# Shaping a nanobody against an NTF2 family protein

The target, a nuclear transport factor 2 (NTF2) family protein from Actinomycetes: MTTTTAIDPTALVTAIQNRDSSALAASYAPDAVISIVDHDHPPASPQVLSGRAEIEAYYRDVCGRNLDHAVPTIVSTDTVLAFEQNCRYPDGVTVTCVTVASVFDGLITRQTIVQAWD

The starting binder, a nanobody: QVQLVESGGGLVQPRGSLRLSCAASGFTVRYSRMSWYRQAPGKEREMVSTIFGSRGRTNYSDSVKGRFTISRDNAKNTVYLHMNSLKPEDTAVYYCNAESPIGSPWGQGTQVTVSS

The target site combined loops (Asp38 to His41, Arg65, Asp91, Asp118), strands (Gln47, Tyr89, Gly92, Val93, Gln115, Trp117) and helical residues (Tyr58, Asp61). Numbering is sequential along each chain, not by an antibody scheme, and CDR1 to CDR3 are the nanobody's binding loops.

Every structure and binding outcome here was computed, and nothing was measured. Each round mutated the best binder so far, called the working design, and was compared with it.

## Round 1

Mutating serine 32 to tyrosine in CDR1 lowered predicted affinity. Neither the starting nanobody nor the variant could be placed reliably on the target, so contacts offered no explanation.

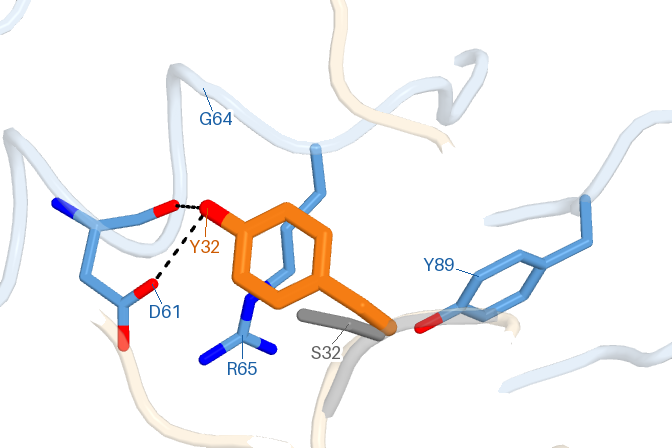
Serine 32 to tyrosine near target Arg65 and Tyr89, with the old binder overlaid on the new pose (old side chain gray, new orange, target blue). Dashes in these pictures mark polar contacts in a single prediction; a bond that most other predictions lack is treated as absent in the text.

## Round 2

Serine 100 to tyrosine, in CDR3, gave an expected weaker binder. The binding arrangement again remained uncertain, and the starting sequence stayed.

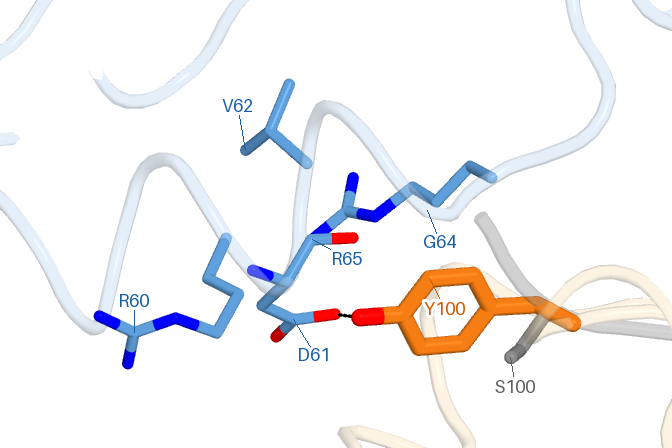
Serine 100 to tyrosine near target Asp61 and Arg65, with the old binder overlaid on the new pose.

## Round 3

With serine 54 to arginine in CDR2, predicted affinity was higher. A credible pose emerged, with Arg54 grazing target Asp118. A positive side chain plausibly suited this acidic site, although so light a contact explained little alone. This became the working design.

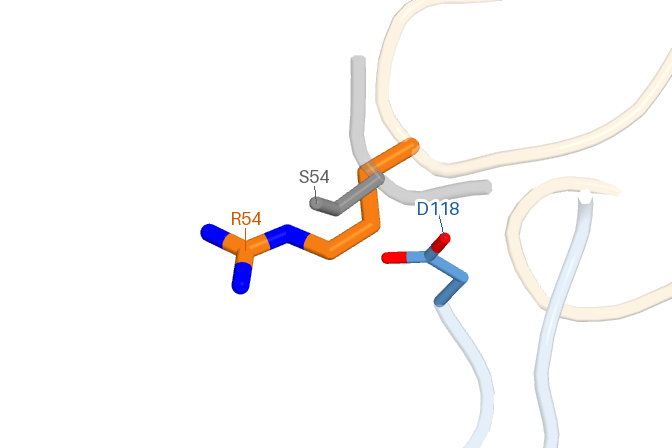
Serine 54 to arginine beside target Asp118.

## Round 4

Phenylalanine 52 to proline and arginine 57 to asparagine in CDR2, with proline 101 to isoleucine in CDR3, lowered predicted affinity. Phe52 had rested against target Asp91 and Val93, Arg57 had formed a salt bridge with target Asp118, and Pro101 had lain against target Asp38 and Trp117. The pose became uncertain, but no single mutation could be blamed.

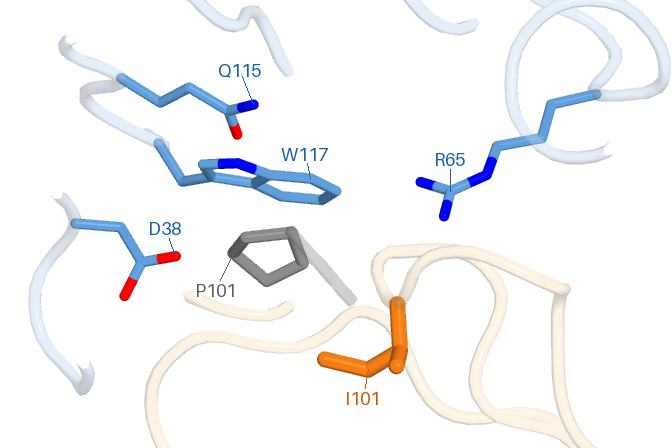
Proline 101 to isoleucine near target Asp38 and Trp117, overlaid on the earlier pose.

## Round 5

Threonine 28 to serine in CDR1 was expected to make a stronger binder. Both residues hydrogen-bonded to target Asp40 through backbone and side chain. Elsewhere, new backbone hydrogen bonds joined binder Pro101 to target Gln115 and binder Ser104 to target Asp61. Shedding a methyl group while keeping the hydroxyl may have let the nanobody settle better. Ser28 was carried forward.

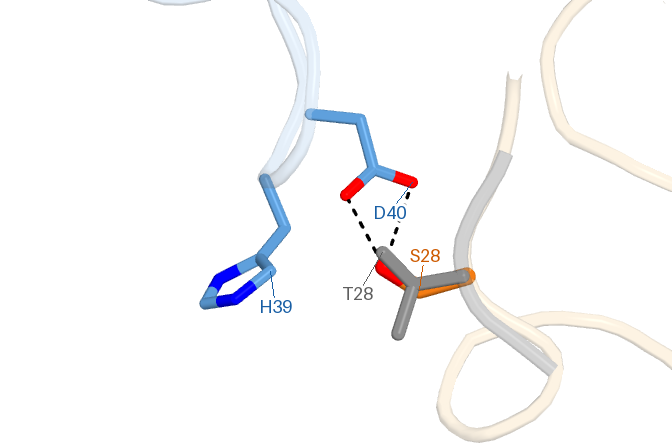
Threonine 28 to serine beside target His39 and Asp40.

## Round 6

Predicted affinity was much lower after glutamate 99 to aspartate in CDR3. Glu99 had leaned on target Arg65 and hydrogen-bonded to target Tyr89, whereas the variant had no dependable pose. Aspartate keeps the charge but is one carbon shorter, suggesting that reach mattered.

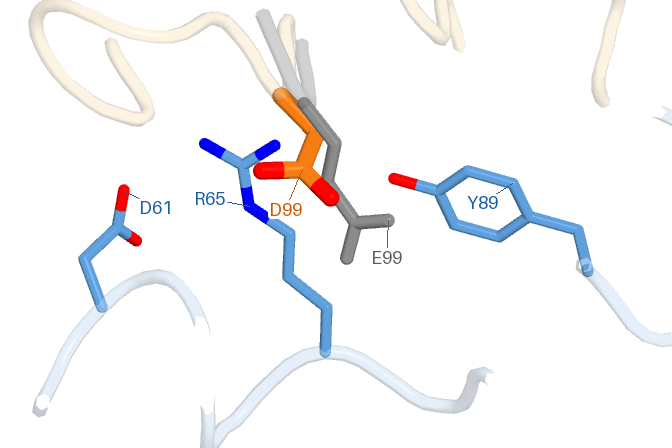
Glutamate 99 to aspartate near target Arg65 and Tyr89.

## Round 7

Proline 101 to threonine produced a far weaker predicted binder. Pro101 had nestled against target Asp38 and Trp117, its backbone bonding to target Gln115. The variant could not be placed reliably, perhaps because this version of CDR3 relied on proline's rigidity.

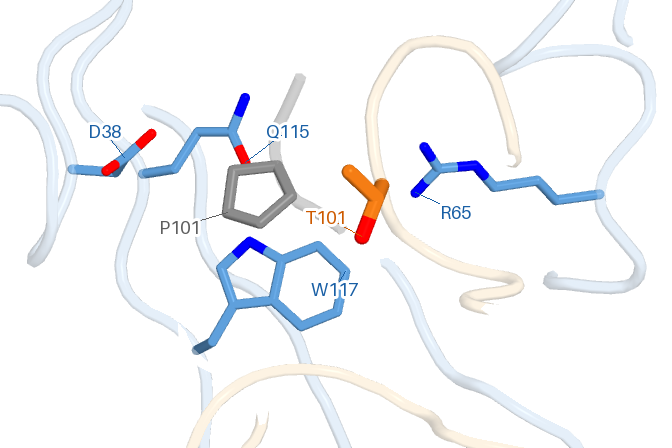
Proline 101 to threonine near target Asp38, Gln115 and Trp117, overlaid on the earlier pose.

## Round 8

Tyrosine 31 to aspartate in CDR1 sharply lowered predicted affinity. Tyr31 had packed against target His39, and without it the pose became doubtful. Aspartate offers little nonpolar surface and may have been repelled by nearby target carboxylates.

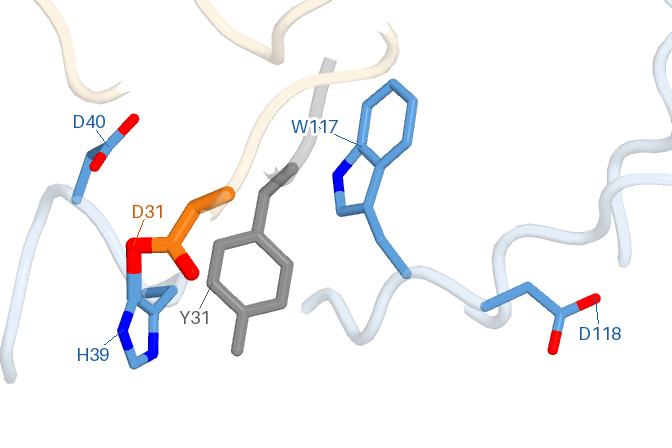
Tyrosine 31 to aspartate near target His39, Asp40, Trp117 and Asp118.

## Round 9

Changing arginine 33 to alanine in CDR1 gave a much weaker expected binder. Arg33 had lain along target Tyr89 and formed a salt bridge with target Asp91. Alanine supplies neither length nor charge, which probably explains why no convincing pose remained.

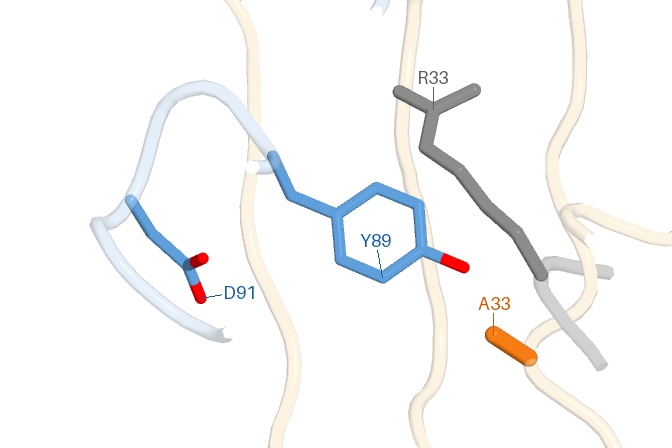
Arginine 33 to alanine near target Tyr89 and Asp91.

## Round 10

Serine 28 to lysine, arginine 54 to histidine and glutamate 99 to threonine together left predicted affinity far lower. The original residues had respectively bonded to target Asp40, brushed target Asp118, and engaged target Arg65 and Tyr89. With all three loops altered and the pose unresolved, individual costs could not be separated.

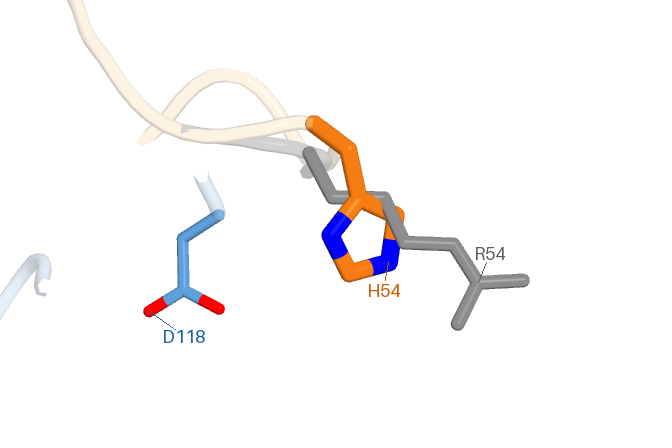
Arginine 54 to histidine near target Asp118, overlaid on the earlier pose.

## Round 11

Phenylalanine 27 to histidine and arginine 33 to phenylalanine in CDR1, plus glycine 103 to asparagine in CDR3, greatly reduced predicted affinity. Phe27 had only skimmed target Asp40, while the Gly103 backbone had bonded to target Arg65. No trustworthy pose survived. Losing Arg33's salt bridge to target Asp91 could have contributed, as in round 9, but was not isolated.

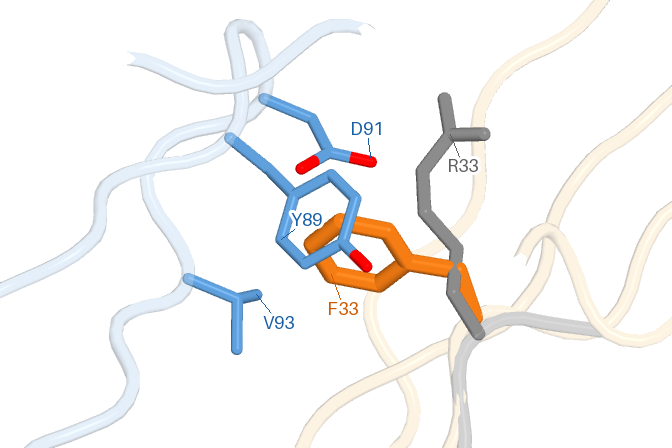
Arginine 33 to phenylalanine near target Tyr89 and Asp91, overlaid on the earlier pose.

## Round 12

Proline 101 to isoleucine, now alone, was expected to bind far more weakly. The pose that had set proline against target Asp38, Gln115 and Trp117 became uncertain. Nonpolar character was apparently not enough, and isoleucine's branched shape may have fitted poorly.

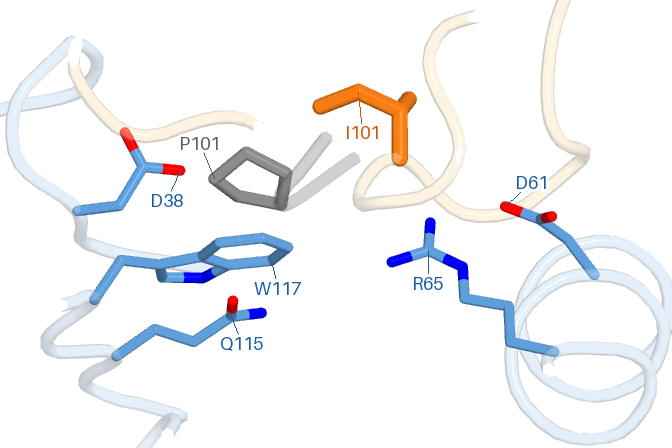
Proline 101 to isoleucine near target Asp38, Gln115 and Trp117, overlaid on the earlier pose.

## Round 13

Combining phenylalanine 27 to glycine, proline 101 to glutamate and glycine 103 to alanine made predicted affinity much lower. These positions had contacted target Asp40, Trp117 and Arg65, among others, but the variant lacked a reliable placement. A negative charge near target Asp38 was one possible cause among several.

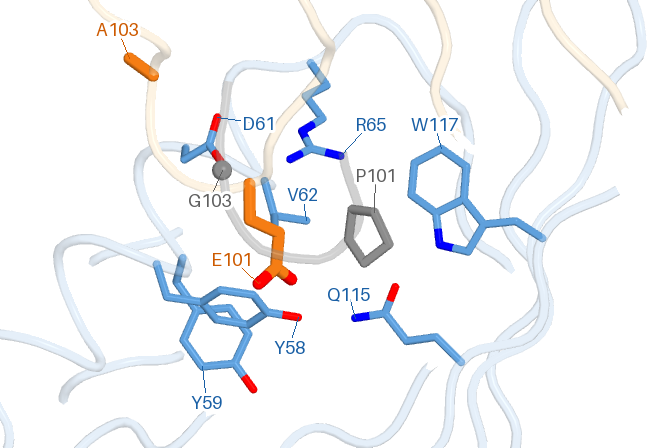
Proline 101 to glutamate and glycine 103 to alanine near target Arg65, Gln115 and Trp117, overlaid on the earlier pose.

## Round 14

Arginine 57 to tyrosine yielded a weaker predicted binder. In the working design, Arg57 now only brushed target Asp91, Gly92 and Val93, and tyrosine made no lasting contact. Positive charge may have helped near Asp91 even without a salt bridge.

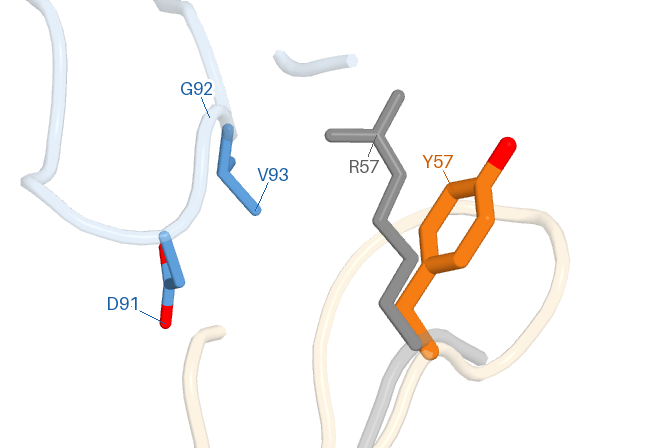
Arginine 57 to tyrosine near target Asp91, Gly92 and Val93.

## Round 15

Predicted affinity fell with arginine 30 to histidine in CDR1. Arg30 had just reached target Asp118, while histidine found no consistent partner. Being shorter and mostly neutral, it probably offered less attraction to that carboxylate.

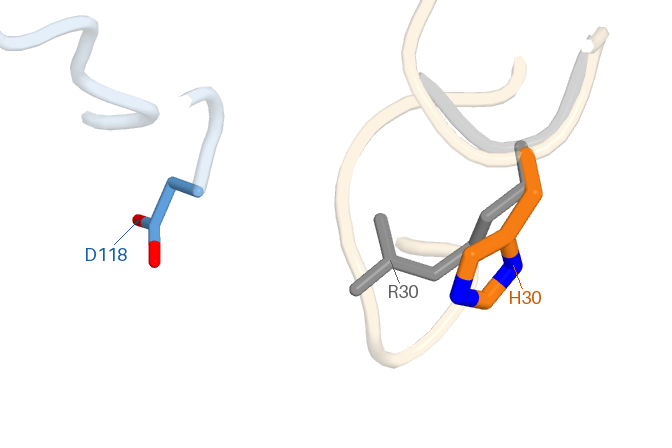
Arginine 30 to histidine near target Asp118.

## Round 16

Isoleucine 102 to glutamine in CDR3 gave an expected weaker binder. Isoleucine had packed against target Ile36, His41 and Gln47. Glutamine kept the His41 packing and hydrogen-bonded to target Asp38 and His41, but binder Pro101 lost its backbone bond to target Gln115. The new bonds seemingly did not repay those losses.

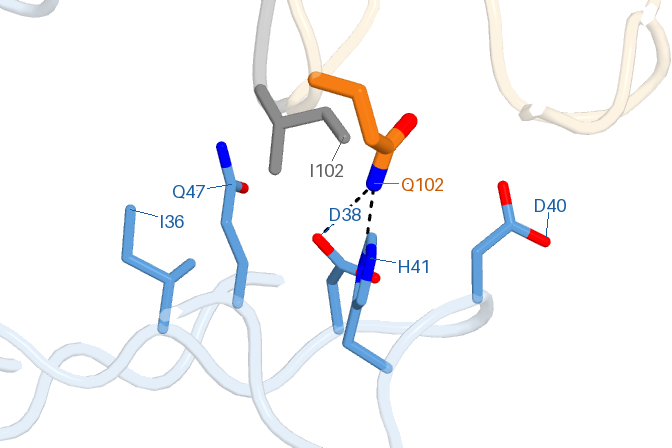
Isoleucine 102 to glutamine among target Ile36, Asp38, His41 and Gln47.

## Round 17

With tyrosine 31 to proline, proline 101 to threonine and isoleucine 102 to threonine, predicted affinity was much higher. Pro31 kept the packing on target His39 and added target Trp117. Thr101 still lay against target Asp38 and Trp117, with a hydrogen bond to Asp38 replacing the backbone bond to Gln115. Thr102 only grazed target His41 and Gln47.

Elsewhere, binder Arg54 settled against target Asp118, and binder Arg57 packed on target Asp91 and bonded to its backbone. Backbone bonds from binder Gly103 to target Arg65 and binder Ser104 to target Asp61 disappeared.

Thr101 alone had been very costly in round 7, so its effect apparently depended on the accompanying mutations. None could take sole credit, and all three entered the working design.

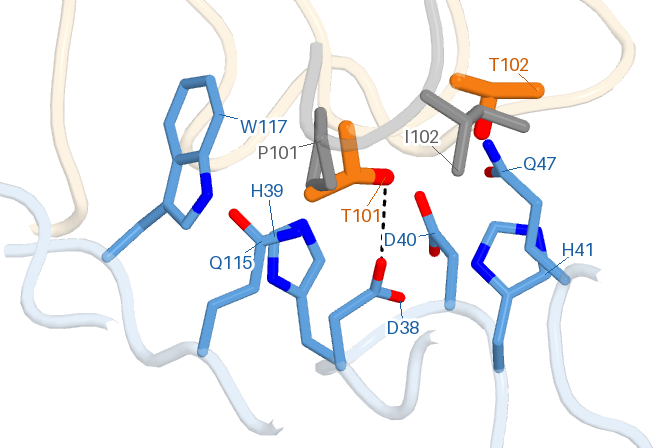
Proline 101 to threonine and isoleucine 102 to threonine near target Asp38, His41, Gln47 and Trp117.

## Round 18

Phenylalanine 27 to tyrosine, serine 100 to leucine and serine 104 to leucine made a far weaker expected binder. Phe27 had brushed target Asp40, the Ser100 backbone had bonded to target Arg65, and Ser104 had bonded to target Asp61 and Arg65. The pose became unreliable. Bulky leucines may have suited this charged patch poorly, though neither was tested alone.

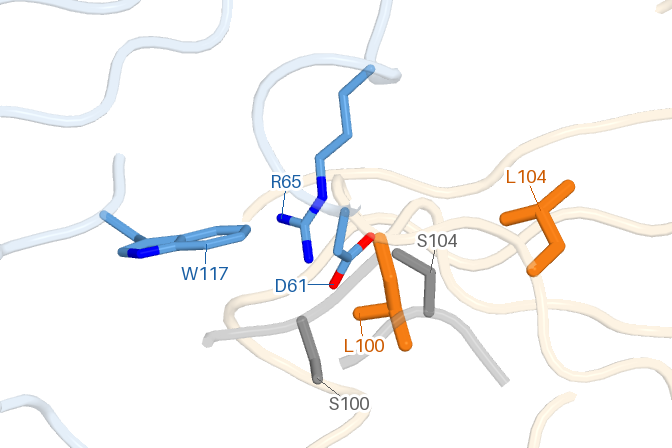
Serine 100 to leucine and serine 104 to leucine near target Asp61 and Arg65, overlaid on the earlier pose.

## Round 19

Glutamate 99 to aspartate, tried in the new working design, lowered predicted affinity sharply. Glu99 had still engaged target Arg65 and Tyr89, and shortening it again left no credible pose, reinforcing the case for reach.

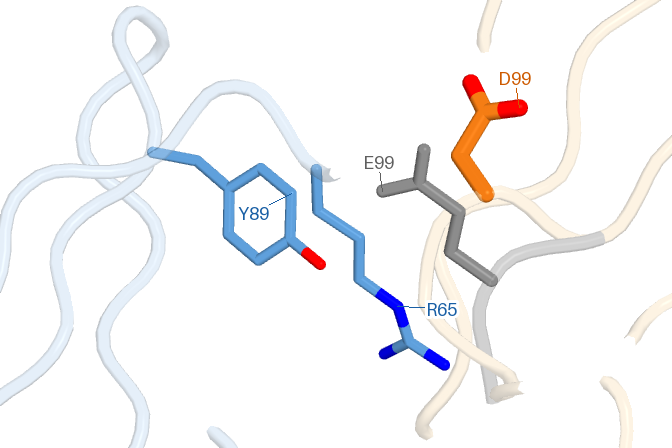
Glutamate 99 to aspartate near target Arg65 and Tyr89, overlaid on the earlier pose.

## What this target wants from a binder

The round 17 design was best overall, with a confidently modelled interface and far higher predicted affinity than the start. It carried the mutations to Ser28, Pro31, Arg54, Thr101 and Thr102.

Its sequence: QVQLVESGGGLVQPRGSLRLSCAASGFSVRPSRMSWYRQAPGKEREMVSTIFGRRGRTNYSDSVKGRFTISRDNAKNTVYLHMNSLKPEDTAVYYCNAESTTGSPWGQGTQVTVSS

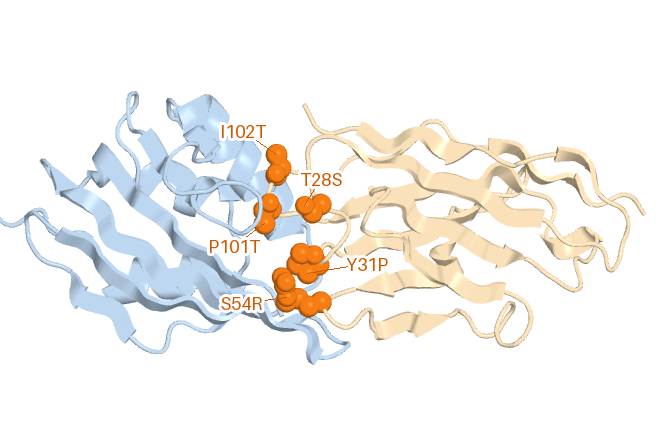
The final complex, target pale blue and binder pale orange, with side chains that differ from the start as orange spheres.

The predictions favored arginines at binder positions 30, 33, 54 and 57 against this acidic site. In the final model, Arg33 packed on target Tyr89, Arg54 met target Asp118 through packing and a backbone-to-backbone bond, and Arg57 and Asn59 bonded to target Asp91. Binder Phe52 supplied an aromatic surface against target Tyr89, Val93 and Trp117, although it was never mutated alone.

They also favored full-length glutamate at binder position 99, facing target Arg65 and Tyr89, and small hydroxyl-bearing residues: Ser28 at target Asp40, and Ser100 and Ser104 at the target's Asp61 and Arg65 patch. Binder Pro31, Thr101 and Thr102 were favored as a set around target Asp38, His39 and Trp117.

The predictions disfavored shortening Glu99, removing the arginines, placing aspartate at position 31, enlarging Ser100, and replacing Pro101 or Ile102 on its own with the residues tried.